Mutating an antibody Fv against a Peptidase M4 surface

The surface covered by this antibody Fv belongs to Peptidase M4 from Gammaproteobacteria, shown here as what may be a single domain. It takes in two helical stretches, several strands and their neighboring loops, and it mixes leucines and valines with charged and polar side chains.

Target sequence: MAHESEKDLSSQVLDWVAQGRVLPLDSLLQRYQGRLDGRLLDLEVEQEGDRIIYELEILRQNGQVIEIKLDAATGEWLTDEGH

Starting design: VH: DVQLQESGPSLVKPSQTLSLTCSVTGDSITNHVWSWIRKFPGNRLEYMGYVANDENKYYNPSLKSRISITRDTSKNQYYLDLNSVTTEDTATYYCANDNLDYWGQGTLVTVSA VL: DIVLTQSPATLSVTPGNSVSLSCRASQSLLSLVHWYQQKSHESPRLLIKYATILESGIPSRFSGSGSGTDFTLSINSVETEDFGMYFCQQAFSRPPTFGGGTKLEIK

Modelled complex:
Amino acid sequence: MAHESEKDLSSQVLDWVAQGRVLPLDSLLQRYQGRLDGRLLDLEVEQEGDRIIYELEILRQNGQVIEIKLDAATGEWLTDEGH
Amino acid sequence: DVQLQESGPSLVKPSQTLSLTCSVTGDSITNHVWSWIRKFPGNRLEYMGYVANDENKYYNPSLKSRISITRDTSKNQYYLDLNSVTTEDTATYYCANDNLDYWGQGTLVTVSA
Amino acid sequence: DIVLTQSPATLSVTPGNSVSLSCRASQSLLSLVHWYQQKSHESPRLLIKYATILESGIPSRFSGSGSGTDFTLSINSVETEDFGMYFCQQAFSRPPTFGGGTKLEIK
């Protein structure tokens, strides 16, 4: 399933980490490992305005597939469902 | 802890359907997503797909429409059906949970005339 | 599909020495790689998640590093129970794909 209104920016992330613009993804995954109950299926890196977003598709153990958005600069877990 | 055990035939003829059962103990299959993975001769691993419930299934596109993964919650089992097999489907088949941290022992299935 | 290339195919080591196993990806995966061990006649065992995070219960002599396209599994002071196959797996996109494996042999 392709949901591609924006260019996938994952190839630039290493440069952005080196520039201090975004946090390394593994640091965020470690931070949230107790809350991410499931398997990561897909990752996209998107830009929304000036904000860089790590967009994760997670397969929960109950079978639900959810989308999680993390602010790549701050690591903030962004509210995405119904808002 | 969760344990998984594969069962089924060890020999299947070309063009037939390969059917395997995974029996799960130590937890209800409704609490997890369940996967099938296979290992070909030469140690190449291929993820085949998963089943969570009737509306949440995934099949590797490389298997096209040949694969079906189903479950029976009353028996605490889930199943692999692979249609129209060829000798290239000879492999060790594993069942596993969605995080791939609990795997069955694996069962070798040989496809030959 | 994302291709993972593991090297070397076979690595012989004397117990007590340290080794590194390589996994290279056909595209950037950021840190989304897992490492598995499969000993003879056993089920695969998850060792490392997300390139660097040690799975609970795995000895601290195992470690992972890398990001982007190059990933390494390191074993400090190899023990006799460590021999077997090691596989990397990408978790970047469906379908998950695995490297061809490295066989670790006791010299």

All structures and outcomes here were computed rather than measured, so every statement about binding is a prediction. Binder residues are labeled heavy or light and numbered sequentially along each chain, and residues named as their contacts belong to the target.

In the starting design, the light chain lay against the helices and the strand around target L43, while the heavy chain covered target R39, L59 and Q61. Each step was made from, and compared with, the best design so far, called the working design.

The first step was light Y50I, in CDR-L2, where the tyrosine rested against target L29 and L40. The mutation was predicted to be damaging. Isoleucine kept L29 and met D26 but lost L40, probably because it lacked the reach of the ring.

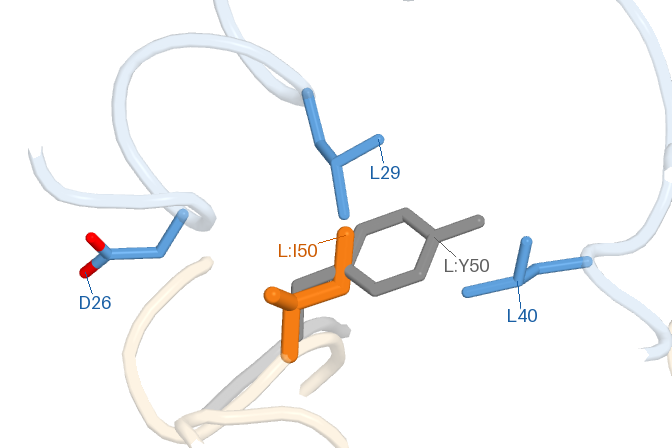
Light Y50I beside target D26, L29 and L40, with the old side chain gray, the new one orange and target residues blue. Here and below, any dashes link polar atoms that lie close in one sampled model; a bond that most other predictions lack is treated as absent in the text.

The second step combined heavy Y50M + D98L. The CDR-H2 tyrosine lay against target L59, and the CDR-H3 aspartate hydrogen-bonded through its backbone to R39. Together the mutations were predicted to be severely damaging. No reliable complex emerged, and the loss of the ring could not be separated from the loss of the polar side chain.

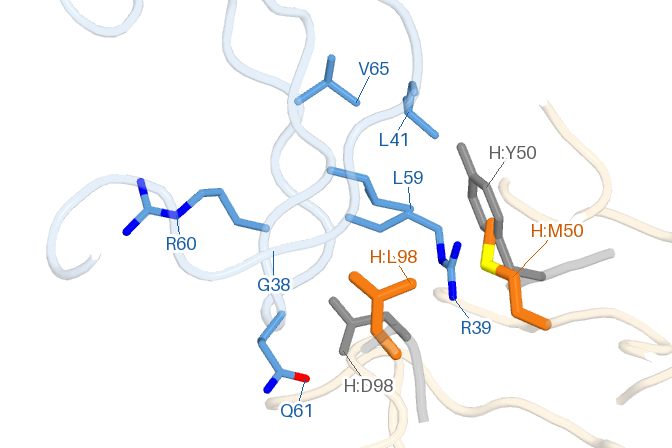
Heavy Y50M + D98L near target R39, L59 and Q61.

Light F92N came next, in CDR-L3. The phenylalanine touched target S10 and L43 and shared a backbone hydrogen bond with L43. The prediction was of heavy damage, with no dependable placement of the Fv. A short, polar asparagine presumably covered the leucine poorly.

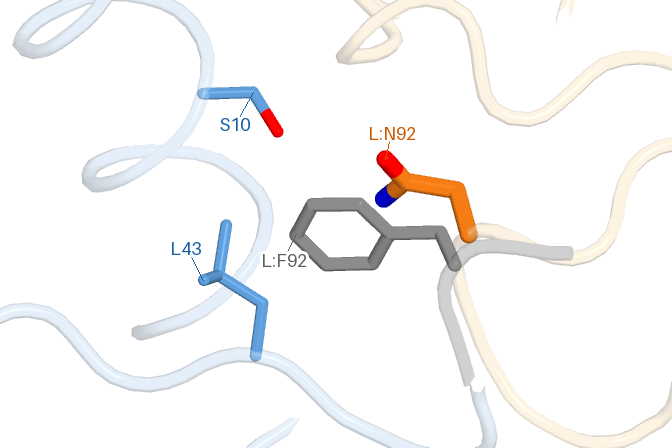
Light F92N near target S10 and L43.

Heavy S35R + light Y50F altered a CDR-H1 serine that grazed target R39 and the tyrosine over L29 and L40. This pair was predicted to be very damaging, and its binding arrangement was uncertain. A bulky positive side chain beside R39 was a plausible cause, although the missing tyrosine hydroxyl may also have mattered.

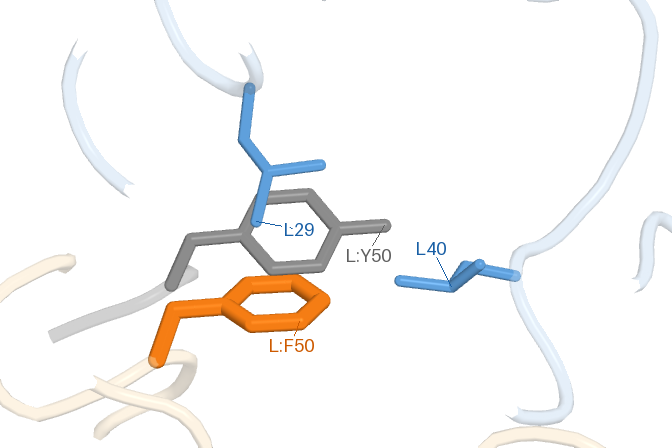
Light Y50F near target L29 and L40.

In the fifth step, heavy N99L replaced a CDR-H3 asparagine that only brushed target G38, R39 and Q61. It was predicted to be damaging. Leucine settled against R39 and light I53 gained L29, but heavy A52 left G63, and the backbone bonds from heavy D98 to R39 and light F92 to L43 disappeared. The new packing seems to have shifted the interface.

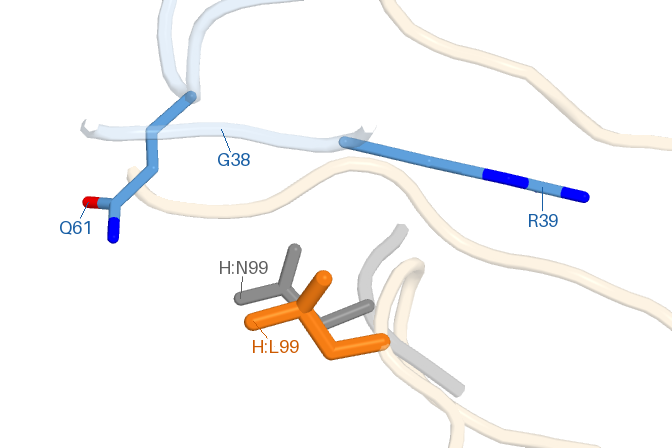
Heavy N99L near target G38, R39 and Q61.

Light L30R changed the CDR-L1 leucine nestled among target S10, V13, L25 and L43. Severe damage was predicted, and the complex could not be modeled with confidence. This largely hydrophobic hollow probably had little room for arginine and little to offset its charge.

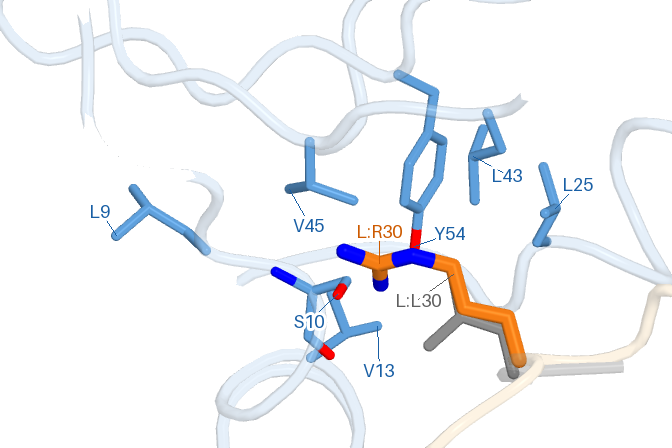
Light L30R, laid onto the earlier design's position, near target S10, V13, L25 and L43.

Light F92I returned to the ring against target S10 and L43. This mutation was predicted to be tolerated, with no clear gain, so the working design stayed the same. Isoleucine retained the packing and backbone bond with L43, although S10 and several contacts elsewhere dropped away. Covering L43 apparently did not require an aromatic ring.

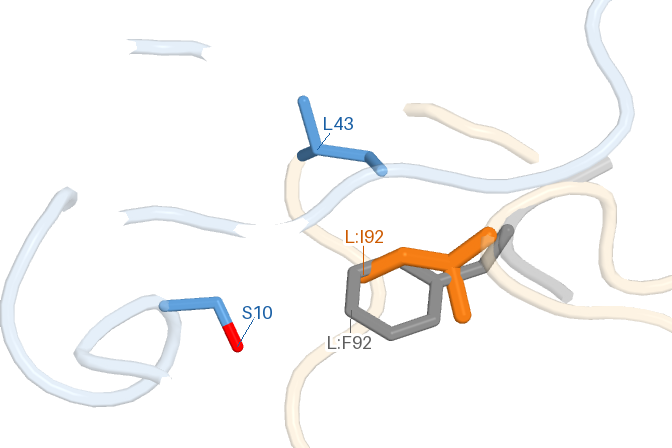
Light F92I near target S10 and L43.

The neighboring CDR-L3 alanine, mutated in light A91S, had only glancing contact with target L40 and L41. Serine was predicted to be strongly damaging and gave no trustworthy complex. A hydroxyl may be unwelcome beside these leucines, but such faint contacts did not explain the size of the effect.

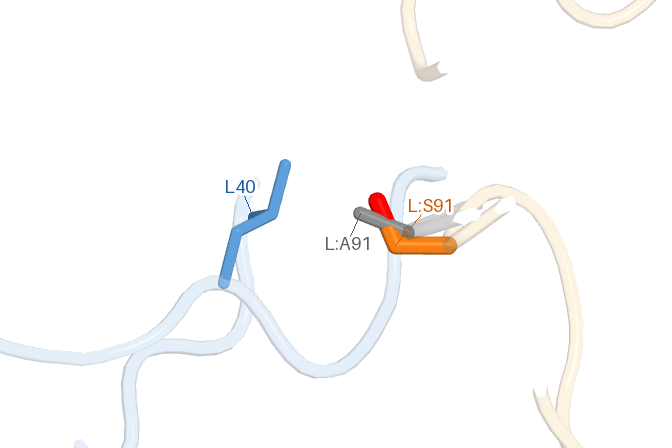
Light A91S near target L40.

Heavy Y50F + light L30Y changed the tyrosine on target L59 and the leucine in the hollow by V13 and L25. The combination was predicted to be highly damaging, leaving the Fv without a well-defined position. Crowding of the hollow was a likely reason, though the heavy-chain mutation was not tested alone.

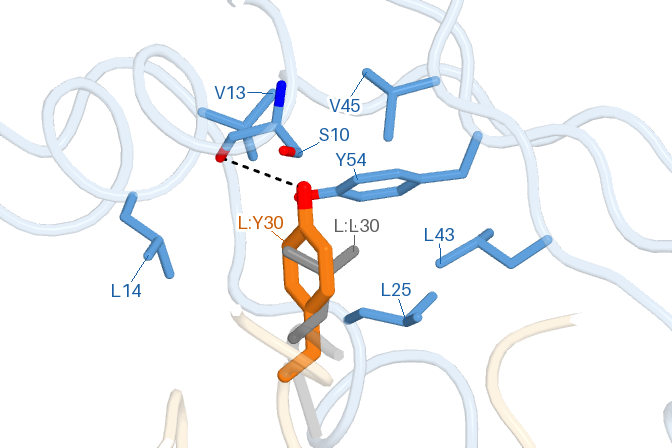
Light L30Y near target S10, V13, L25 and L43.

The tenth step, heavy N56L, replaced a CDR-H2 asparagine hydrogen-bonded to the backbone of target G63. The predicted effect was damaging. Leucine found V65 and light Q27 reached K7, but the G63 bond was gone, light F92 lost its hold on L43, and light R94 lost its backbone bond to D42. The asparagine may have helped keep the Fv aligned.

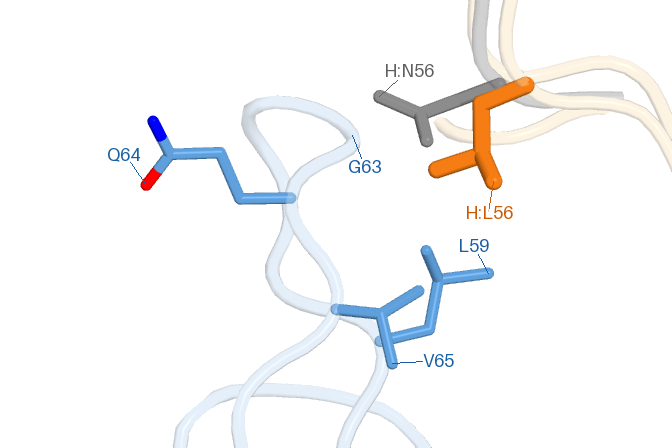
Heavy N56L near target L59, G63 and V65.

Heavy D98N exchanged an acid for an amide at the residue whose backbone bonded to target R39. It was predicted to be strongly advantageous and became the working design. Asparagine kept that bond, added hydrogen bonds to R39, Q61 and the backbone of L59, and packed against L59, while heavy L100 gained contact with R39. An amide can donate hydrogen bonds as well as accept them, which probably let it satisfy a backbone carbonyl that aspartate could not.

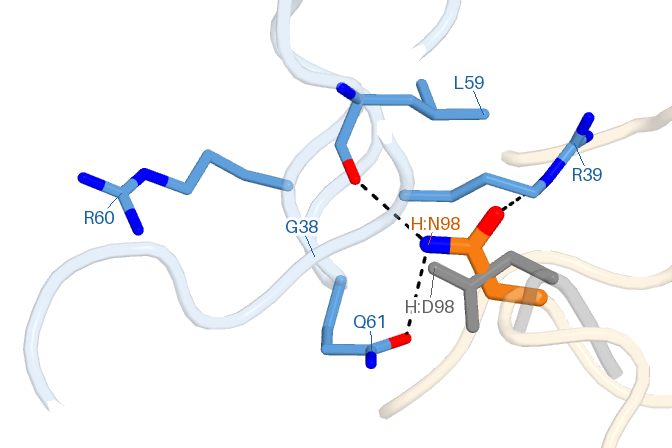
Heavy D98N near target R39, L59 and Q61.

Heavy K57L + N98D then changed a CDR-H2 lysine with no lasting target contact and the asparagine linking R39, L59 and Q61. The pair was predicted to be very damaging. Leucine made no stable contact either, and aspartate kept only the backbone bond to R39 and some packing on Q61. Given the preceding step, losing the amide was the likelier cause.

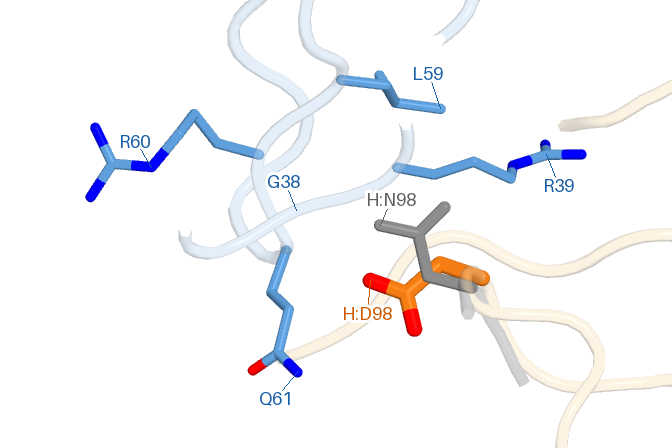
Heavy N98D near target R39, L59 and Q61.

Light L30V shortened a leucine that, in the working design, touched target V13 and L43. Valine was predicted to be advantageous and was carried forward. It contacted S10, V13, L25 and L43, and light S28 gained a hydrogen bond to the backbone of S10. The smaller hydrophobic side chain may have let the loop sit closer, in keeping with the results for arginine and tyrosine.

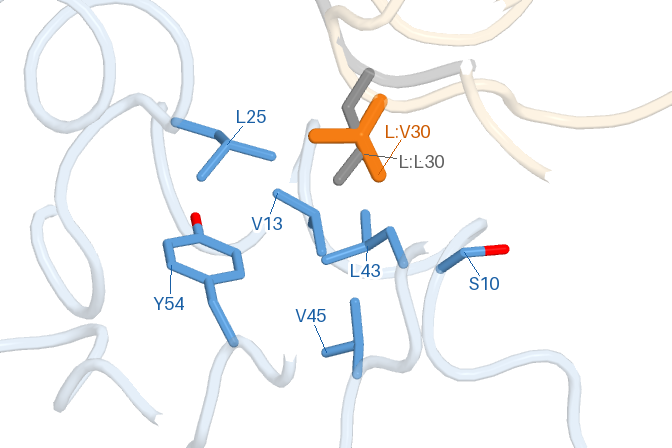
Light L30V near target S10, V13, L25 and L43.

Heavy N98L again replaced the asparagine bonded to target R39, L59 and Q61. The prediction was strongly damaging, and no convincing complex formed in the model. Leucine is similar in size but its side chain cannot hydrogen-bond, which suggested that filling the space was not enough.

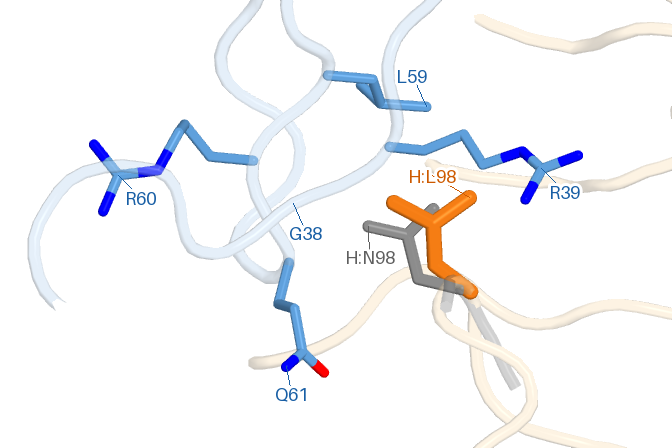
Heavy N98L near target R39, L59 and Q61.

Heavy N99D + light F92K changed an asparagine by then hydrogen-bonded to target Q61 and the phenylalanine on S10 and L43. This combination was predicted to be advantageous, and both mutations entered the working design. Aspartate preserved the Q61 bond. Lysine kept the packing and backbone bond with L43, added another bond to that backbone and formed a salt bridge with D8. Light S28 also packed on S10, while light R94 lost its links to D42. The lysine's long hydrocarbon stem could plausibly cover L43 as its tip reached D8, but neither mutation could be credited alone.

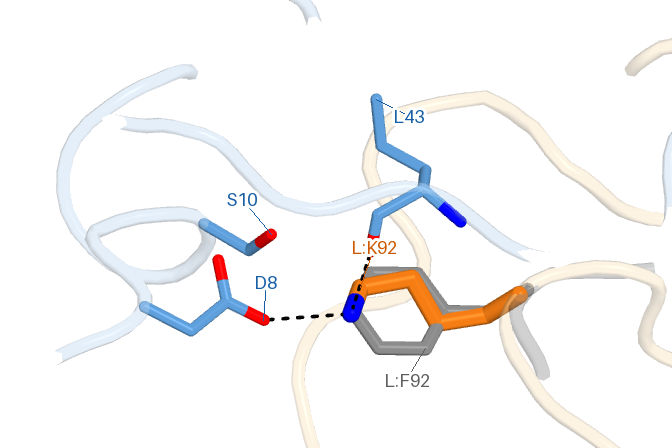
Light F92K near target D8, S10 and L43.

Heavy A52S + N98D altered a CDR-H2 alanine at the fringe of target N62 and G63, together with the asparagine at R39, L59 and Q61. The outcome was predicted to be damaging. Serine remained peripheral, aspartate retained only its backbone bond to R39, and heavy D99 lost Q61, although heavy H32 gained a backbone bond there. The missing amide again offered the likeliest explanation.

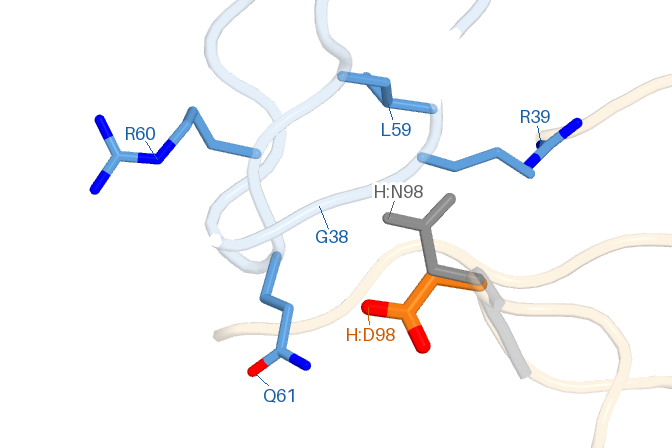
Heavy N98D near target R39, L59 and Q61.

The best design overall carried heavy D98N + N99D and light L30V + F92K. It was predicted to bind far better than the starting design, with a confidently modeled interface.

Final design: VH: DVQLQESGPSLVKPSQTLSLTCSVTGDSITNHVWSWIRKFPGNRLEYMGYVANDENKYYNPSLKSRISITRDTSKNQYYLDLNSVTTEDTATYYCANNDLDYWGQGTLVTVSA VL: DIVLTQSPATLSVTPGNSVSLSCRASQSLVSLVHWYQQKSHESPRLLIKYATILESGIPSRFSGSGSGTDFTLSINSVETEDFGMYFCQQAKSRPPTFGGGTKLEIK

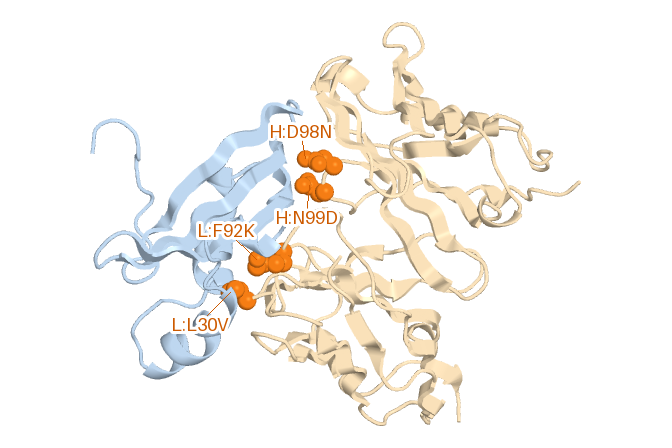
The final complex, with the target pale blue, the binder pale orange and side chains that differ from the start as orange spheres.

For this target, the predictions favored an amide at heavy 98 to link R39, L59 and Q61, with polar residues at heavy 99 and 56 bonding to Q61 and G63. They favored a compact hydrophobic residue at light 30, tyrosine at light 50 over L29 and L40, and enough hydrocarbon at light 92 to cover L43, perhaps with a positive tip for D8. Heavy Y47 on R39, heavy V33 and Y50 on L59, light L32 among the target leucines and light R94 paired with E57 also carried the modeled interface. The predictions disfavored aspartate or leucine at heavy 98, leucine at heavy 56 or 99, bulky or charged residues at light 30, isoleucine at light 50, serine at light 91 and asparagine at light 92.